Interviewer: An arginine on a strand of the target, reached by acidic side chains from both antibody chains, marks this site. The target is an OB-fold nucleic acid binding domain-containing protein from Actinomycetota.

Its sequence is: MGIRNMVKGLKTPVDELDRQRVQGRFEPHREGRVALSECPLRQKVEVIGEVSRMRVVPRAGCPSLEIVVSDGSGEATAVFHGRRRIKGIGPGQAIALCGVARQSNGRMVFLNPAYTLLA

The starting antibody Fv is: VH: QVQLQQSGAELAKPGASVNLSCKASGYTFTDDFMHWVKQRPGQGLEWIGYIQLGFGDISYNQQFKDKATLTADKSSSTAYMQLSRLTYEDSSVYYCARAYKGDYGLPDGLAVWGTGTTVTVSS VL: DVLMTQIPLSLPVSLGDQASISCRSSQNLLYPKGNNYLEWYLQKPGQSPKLLIYKGSNRLSGVPDRFSGSGSGTDFTLKISRVEAEDLGVYYCFQVLTEPFTFGSGTKLEIK

This is the structural model for those sequences.
């Protein structure tokens, strides 16, 4: 965080400060992983980030848990079919996802990815 | 070898509904994706959508979200498409198609196609 | 929606000719790590479509090497080095970058 940003009399919006915080949290752990902004589609990858928001959405008559994960470079949505909740997953939780990404309606989506909760 | 068997030709009146089926054989029906494609007589191809054959994640082309309903039955290895409120514009051949592999993870396109089901809407 | 434009719509050839079919996408199909999410299909008369090329340039196993795909981003080309009778039919490009997936309008390869 540079003093230049503070001294110019400009306030970085809260969202930009949060984005920078999240990027700094996960940048040191990028080894062997892909930044969300550069995540290849339809190939198995591992990404990391923190849960920013969650919701339950019906899909084909079953509940699906949607979790938005951010690493400061981008966002992805992990979709878990047949679940309303996963123990240990909530906003702010660091999580690694291993799976296949696809793009739908401008959103990156992982369907039923493997996950690991991080500290 | 993976094969997709599609149901036989359908003749229907305007306003009716029809159910098309696509039965997979030659592999275990898994958490892969079944795509559906429309082709009017003498016309090009239109992507309708897909259904994931496990818990049924579904994506529709917006043009078809009020026309087509995709379902699947894991126990019979069969995907279904219901076409509702039929009009003469729905007269077409409908294909099911999938990749060789059971998920999106290997990007080799739609390598396996059914032979198509002809739907004719006439009064 | 991504619009896929094919040129020409009809391509009359003699057997043994080289044929070239263009496909233009309204959006960039090049994704990080050099992947172009464009596919080519051939539909012979009375048959289902058959996959020829995926990711812009990769031939599916069993597709003759006289078929080659090239291009990147928004402009793609399918070339047939020596047209054979079995190559006649309608060729479609298909973008699979973002849903909804969309086909080109088709190019009919036919005998002069």
């Amino acid at each position: 965080m540079g003093i230049r940003n503070m001294v110019k009399g400009l306030k970085t919006p809260v969202d930009e400060l949060d984005r920078q915080r999240v990027q700094g949290r996960f940048e040191p752990h990028r080894e062997g992983r892909v930044a969300l902004s550069e995540c290849p589609l339809r190939q198995k990858v591992e990404v990391i980030g923190e849960v920013s928001r969650m919701r339950v959405v019906p899909r084909a008559g079953c509940p699906s848990l949607e979790i938005v994960v951010s690493d400061g470079s981008g966002e992805a949505t992990a979709v878990f079919h047949g679940r309303r909740r996963i123990k240990g997953i909530g906003p702010g939780q660091a999580i690694a996802l291993c799976g296949v990404a696809r793009q739908s309606n401008g959103r990156m989506v992982f369907l039923n990815p493997a996950y690991t909760l991080l500290a | 070898q993976v094969q997709l068997q599609q149901s036989g030709a359908e003749l229907a009146k305007p306003g009716a509904s029809v159910n098309l089926s696509c039965k997979a054989s030659g592999y275990t029906f898994t958490d892969d994706f079944m795509h559906w494609v429309k082709q009017r007589p003498g016309q090009g191809l239109e992507w309708i959508g897909y259904i994931q054959l496990g818990f049924g994640d579904i994506s529709y082309n917006q043009q078809f979200k009020d026309k087509a309903t995709l379902t699947a039955d894991k126990s019979s290895s069969t995907a279904y498409m219901q076409l509702s409120r039929l009009t003469y514009e729905d007269s077409s051949v409908y294909y099911c198609a999938r990749a060789y592999k059971g998920d999106y993870g290997l990007p080799d396109g739609l390598a396996v196609w059914g032979t198509g089901t002809t739907v004719t809407v006439s009064s | 929606d991504v619009l896929m434009t094919q040129i020409p719509l009809s391509l009359p050839v003699s057997l043994g000719d080289q044929a070239s079919i263009s496909c233009r996408s309204s959006q960039n199909l090049l994704y990080p790590k050099g992947n172009n999410y464009l596919e080519w299909y051939l539909q012979k008369p009375g048959q289902s479509p058959k996959l020829l090329i995926y990711k812009g340039s990769n031939r599916l196993s069993g597709v003759p090497d006289r078929f080659s795909g090239s291009g990147s981003g928004t402009d793609f080309t399918l070339k047939i080095s020596r047209v054979e009778a079995e190559d006649l039919g309608v060729y479609y490009c298909f973008q699979v970058l973002t849903e909804p997936f969309t086909f080109g309008s088709g190019t009919k390869l036919e005998i002069k």

How do they meet?

Designer: Every structure and outcome here is a computed prediction, untested by experiment. Numbering is sequential along each chain; H: and L: mark the antibody's heavy and light chains, and target residues have no prefix. That arginine, Arg102, forms salt bridges with H:Asp57 and L:Glu99, while CDR-L1 lies against Glu38, Cys39 and Leu41.

Interviewer: Judge L:E99Y, in CDR-L3. Does binding drop?

Designer: Yes, predicted binding drops sharply. Besides pairing with Arg102, L:Glu99 hydrogen-bonds to Ser104 and the Gln103 backbone. With tyrosine, no reliable placement emerges, perhaps because a neutral ring cannot replace the charge pair. The start remains the incumbent.

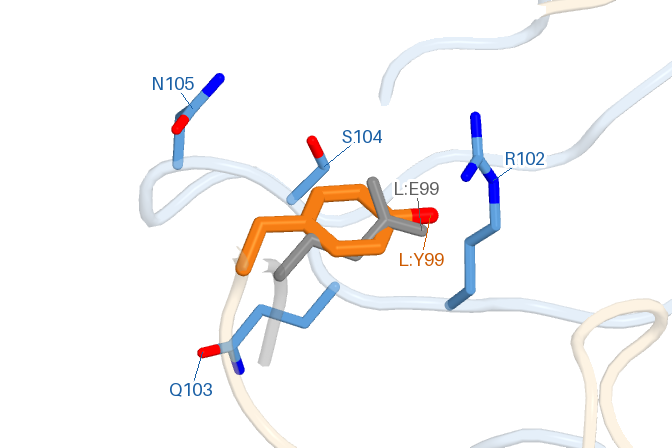
L:E99Y on the earlier pose, with the old side chain gray, the new one orange, and target residues Arg102, Gln103, Ser104 and Asn105 blue. Throughout, dashed lines are the polar contacts of just the one model drawn; the description keeps to bonds found in a majority of the models.

Interviewer: Explain briefly how H:D57A, in CDR-H2, changes binding.

Designer: It boosts predicted binding and makes a new incumbent. Aspartate bridges to Arg59 and Arg102 and touches His81 and Leu111; alanine keeps only Leu111. The antibody shifts, moving H:Phe33 from Leu111 to Val100. A small, neutral side chain may allow a fit worth more than those salt bridges.

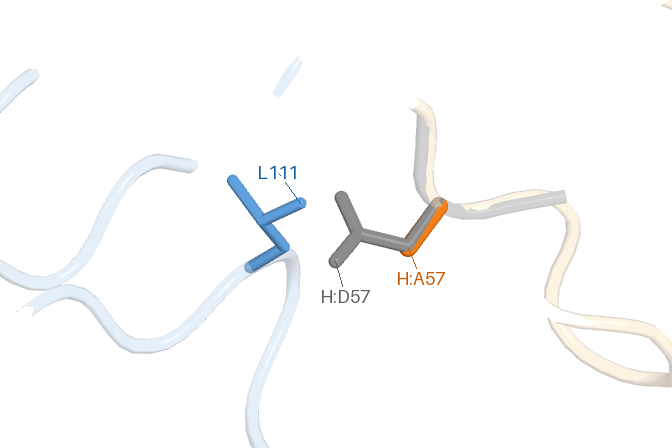
H:D57A beside target Leu111.

Interviewer: If the binder carried H:L106H, in CDR-H3, would binding get stronger?

Designer: Yes, it is predicted to strengthen, and the swap is kept. Neither leucine nor histidine has a lasting contact with the target. L:Pro32 picks up contact with Glu38, but the contacts don't really explain the gain.

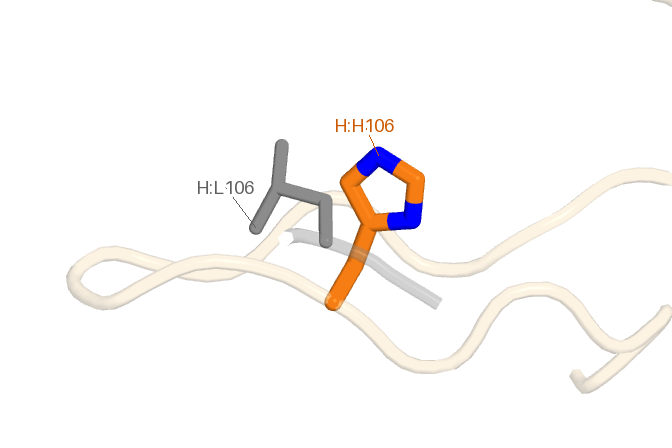
H:L106H, with no target residue near enough to draw.

Interviewer: Judge L:E99D. Does binding drop?

Designer: Yes, modelled binding drops, so the incumbent stays. Aspartate retains the Arg102 salt bridge and the Gln103 backbone bond, but loses glutamate's packing against Arg102 and its backbone bond to Asn105. Neighbouring L:Thr98 lets go of Gly106. The charge is unchanged and the side chain one carbon shorter, so reach seems to matter.

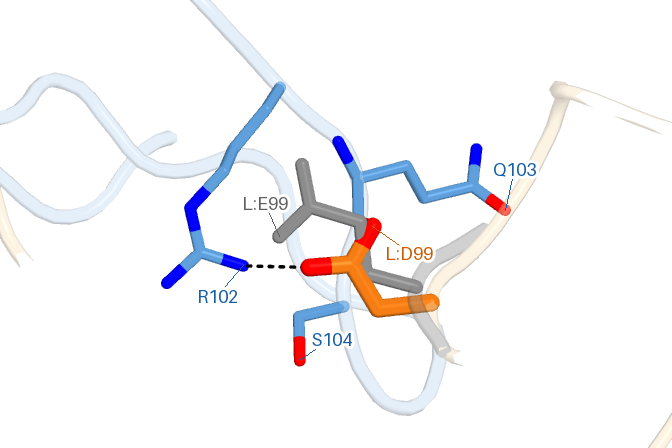
L:E99D with target Arg102, Gln103 and Ser104.

Interviewer: How does L:E99T change binding?

Designer: It erodes predicted binding severely and is dropped. Glutamate's contacts from Arg102 to Asn105 give way to an uncertain docking. Threonine is short and neutral, so it probably fails on both reach and charge.

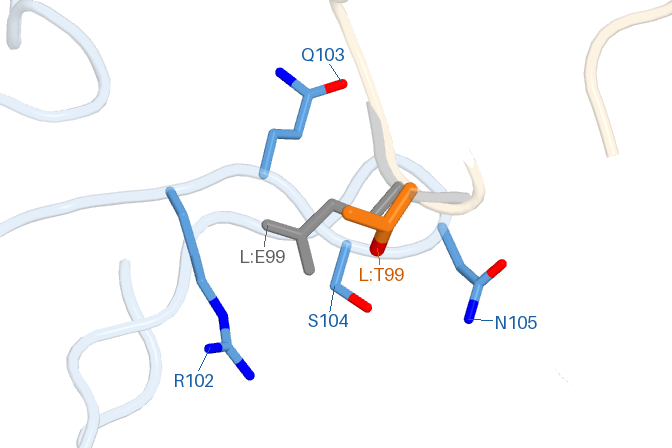
L:E99T on the earlier pose, with target Arg102, Gln103, Ser104 and Asn105.

Interviewer: With L:V96D and L:L97Y in CDR-L3, would binding get stronger?

Designer: No, it is expected to weaken greatly, and neither is kept. L:Asp96 preserves valine's backbone bond to Arg42 and adds a salt bridge to it. But L:Tyr97 only grazes Leu41 and Gln103, where leucine rests against Gln103, and L:Thr98 loses its bonds to Asn105 and Gly106. The loop may sit less snugly, through either swap or both.

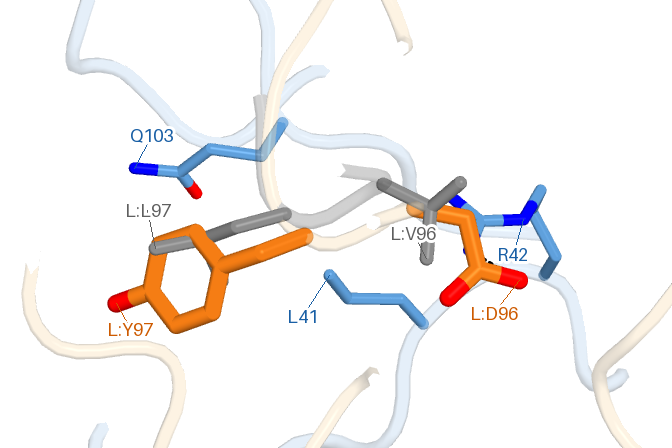
L:V96D and L:L97Y with target Leu41, Arg42 and Gln103.

Interviewer: Judge L:Y31F, in CDR-L1, together with L:L97Y. Does binding drop?

Designer: Yes, steeply in the prediction, and the incumbent stands. L:Tyr31 hydrogen-bonds to the Cys39 backbone and leans on Leu41, while L:Leu97 meets Gln103. The variant cannot be placed with confidence. Phenylalanine's missing hydroxyl is a plausible cause, but so is the bulk of L:Tyr97.

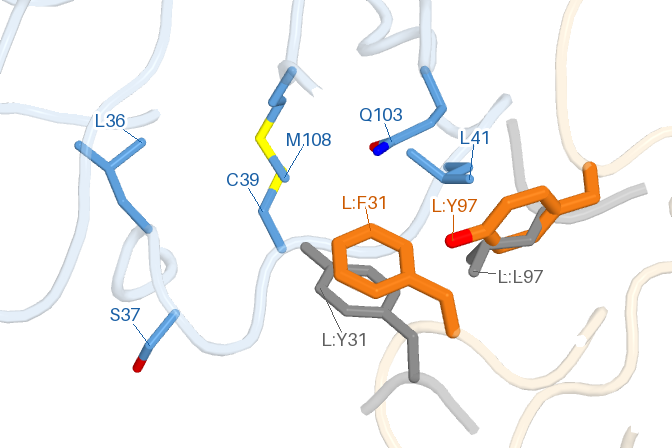
L:Y31F and L:L97Y with target residues including Cys39, Leu41 and Gln103.

Interviewer: What do L:Y37E and L:L97H do to binding?

Designer: They cut predicted binding heavily and are discarded. L:Tyr37, in CDR-L1, covers Leu41, and L:Leu97 lies against Gln103; their replacements yield no dependable pose. A carboxylate is probably a poor partner for leucine, though this step doesn't isolate it.

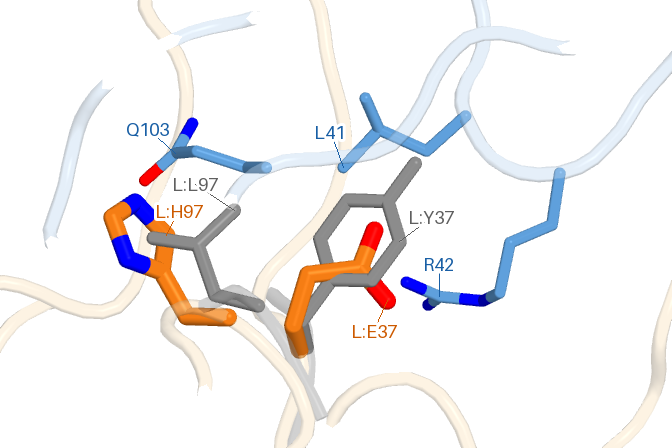
L:Y37E and L:L97H on the earlier pose, with target Leu41, Arg42 and Gln103.

Interviewer: Would H:F33V, in CDR-H1, plus H:A57L strengthen binding?

Designer: No, computed binding is far weaker, so both are left out. H:Phe33 lies against Arg42 and Val100, whereas valine holds neither. H:Leu57 adds Arg102 to alanine's Leu111 contact, and L:Tyr31 loses its Cys39 bond. Losing the ring, enlarging H:Ala57, or both could be responsible.

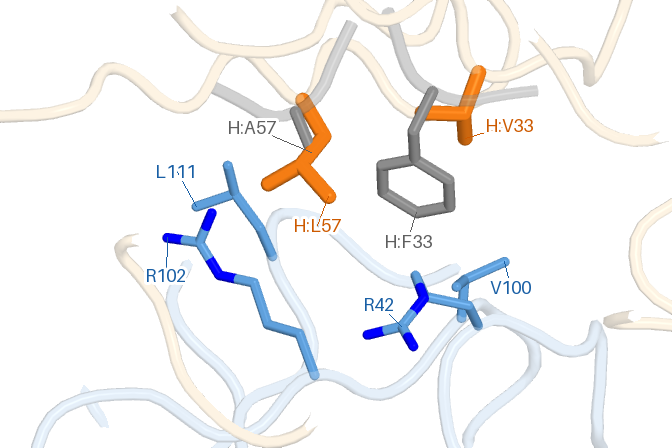
H:F33V and H:A57L with target Arg42, Val100, Arg102 and Leu111.

Interviewer: Judge L:Y31W with L:F101I, in CDR-L3. Does binding drop?

Designer: Yes, predicted binding falls, and the incumbent holds. Tryptophan keeps tyrosine's Cys39 and Leu41 contacts and adds Met108, but isoleucine loses phenylalanine's contact with Arg42. The pose moves, and H:Phe33, H:Asp108 and L:Val96 also release Arg42. That suggests the cluster around this arginine matters, whichever swap disturbs it.

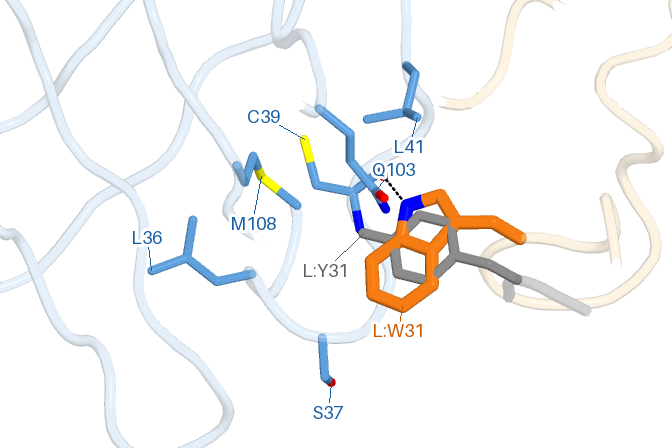
L:Y31W with target residues including Cys39, Leu41 and Met108.

Interviewer: Explain how H:F55Y and H:G56Q, in CDR-H2, change binding.

Designer: They raise predicted binding, and both join the incumbent. H:Tyr55 gives up phenylalanine's packing against Lys44 and Val100, while H:Gln56 brushes Val100 and Leu111, where glycine has no stable contact. Nearby, the H:Ile58 backbone gains a hydrogen bond to Arg102. That may be the benefit, but neither swap can be credited alone.

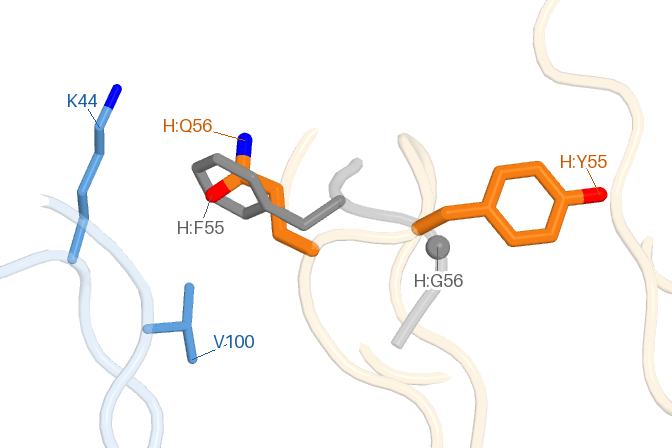
H:F55Y and H:G56Q with target Lys44 and Val100.

Interviewer: If the binder carried L:P32K, in CDR-L1, would binding get stronger?

Designer: No, it is predicted to weaken greatly, so proline stays. Proline rests on Glu38; lysine touches Ser37 instead of pairing with that acid. The antibody shifts, breaking bonds from H:Ile58 to Arg102 and from L:Thr98 to Gln103 and Asn105. Proline's rigidity may help shape the loop.

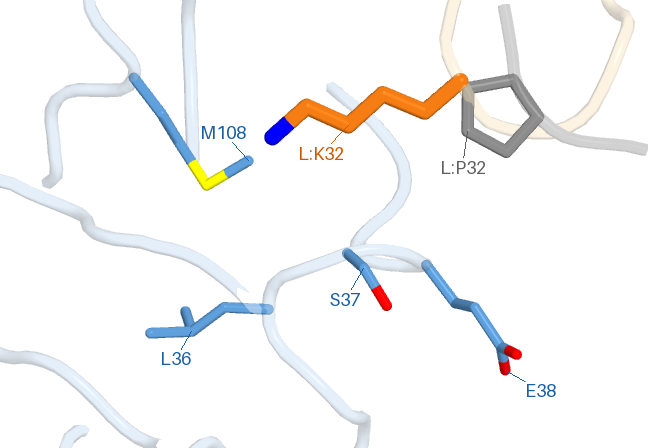
L:P32K with target Leu36, Ser37, Glu38 and Met108.

Interviewer: Judge H:Y55F with L:E99D. Does binding drop?

Designer: Yes, modelled binding plunges, and the incumbent is unchanged. Neither H:Tyr55 nor H:Phe55 engages the target steadily here. L:Asp99 keeps only the Gln103 backbone bond, losing even the salt bridge, and H:Ile58 releases Arg102 too. The shorter acid probably contributes, given its earlier result alone.

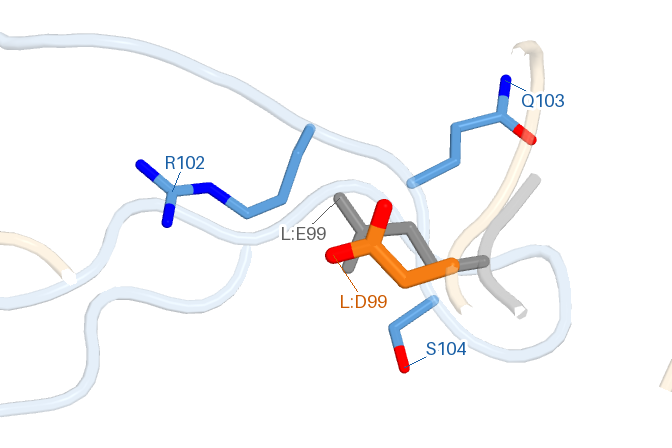
L:E99D beside target Arg102, Gln103 and Ser104.

Interviewer: And how does H:Q56D with L:E99D change binding?

Designer: It lowers predicted binding drastically, and neither carries forward. H:Asp56 skims His81 rather than Val100 and Leu111. L:Asp99 holds Arg102 and Gln103 but loses Ser104 and Asn105, while H:Asp108 loses its Arg42 salt bridge. Reach again looks relevant, although the swaps' shares are unclear.

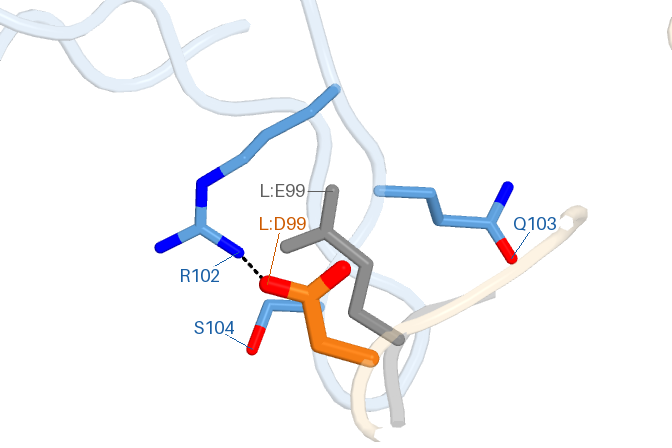
L:E99D near target Arg102, Gln103 and Ser104.

Interviewer: Would H:Y50E, in CDR-H2, with L:Y31K strengthen binding?

Designer: No, it is expected to be much weaker, and both are set aside. H:Glu50 trades tyrosine's packing against Arg42 for a salt bridge to Arg102. L:Lys31 keeps Leu41 but loses the Cys39 bond. The pose changes, and H:Phe33 and H:Asp108 leave Arg42. The new charge pair apparently cannot cover those losses.

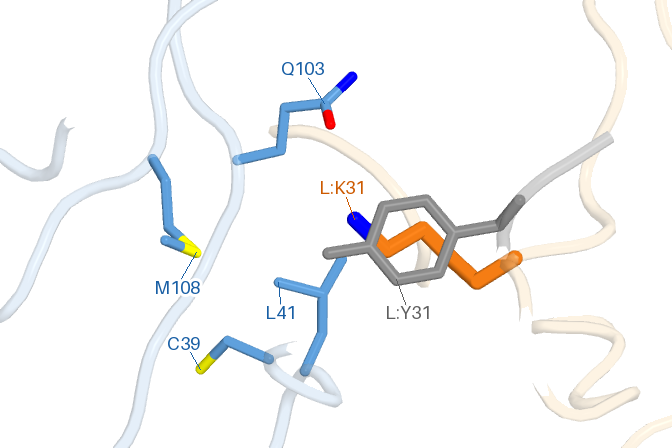
L:Y31K with target Cys39, Leu41, Gln103 and Met108.

Interviewer: Which design comes out best?

Designer: The one carrying H:D57A, H:L106H, H:F55Y and H:G56Q. It is predicted to bind far better than the start, with a confidently modelled interface.

Its sequence is: VH: QVQLQQSGAELAKPGASVNLSCKASGYTFTDDFMHWVKQRPGQGLEWIGYIQLGYQAISYNQQFKDKATLTADKSSSTAYMQLSRLTYEDSSVYYCARAYKGDYGHPDGLAVWGTGTTVTVSS VL: DVLMTQIPLSLPVSLGDQASISCRSSQNLLYPKGNNYLEWYLQKPGQSPKLLIYKGSNRLSGVPDRFSGSGSGTDFTLKISRVEAEDLGVYYCFQVLTEPFTFGSGTKLEIK

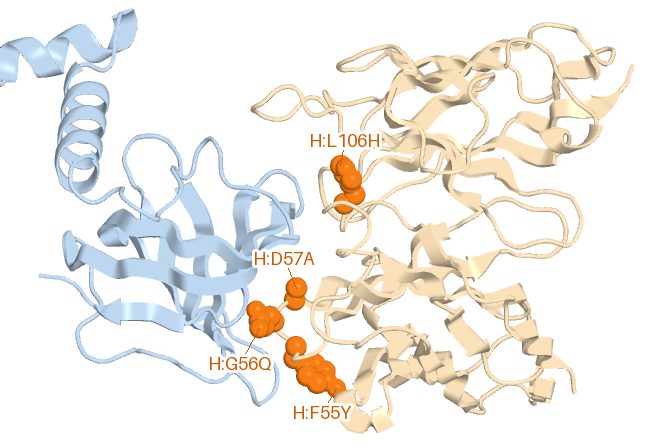
The final complex, with the target pale blue, the binder pale orange and side chains that differ from the start as orange spheres.

Interviewer: So what does this target want from a binder?

Designer: The predictions most clearly favor L:Glu99, with the charge and length to meet Arg102 while its backbone bonds to Gln103 and Asn105. L:Leu97, L:Thr98 and the H:Ile58 backbone support that same stretch, and small, neutral H:Ala57 is preferred to aspartate.

They also favor surrounding Arg42 with the rings of H:Phe33, H:Tyr50 and L:Phe101, the acid of H:Asp108 and the L:Val96 backbone. Along Glu38 to Leu41, they favor rigid L:Pro32, aromatic L:Tyr37 and a hydrogen-bonding ring such as L:Tyr31. The evidence for these rings comes from paired swaps, so it is less certain.

Avoid shortening or neutralizing L:Glu99, and avoid trading established packing and backbone hydrogen bonds for an extra salt bridge.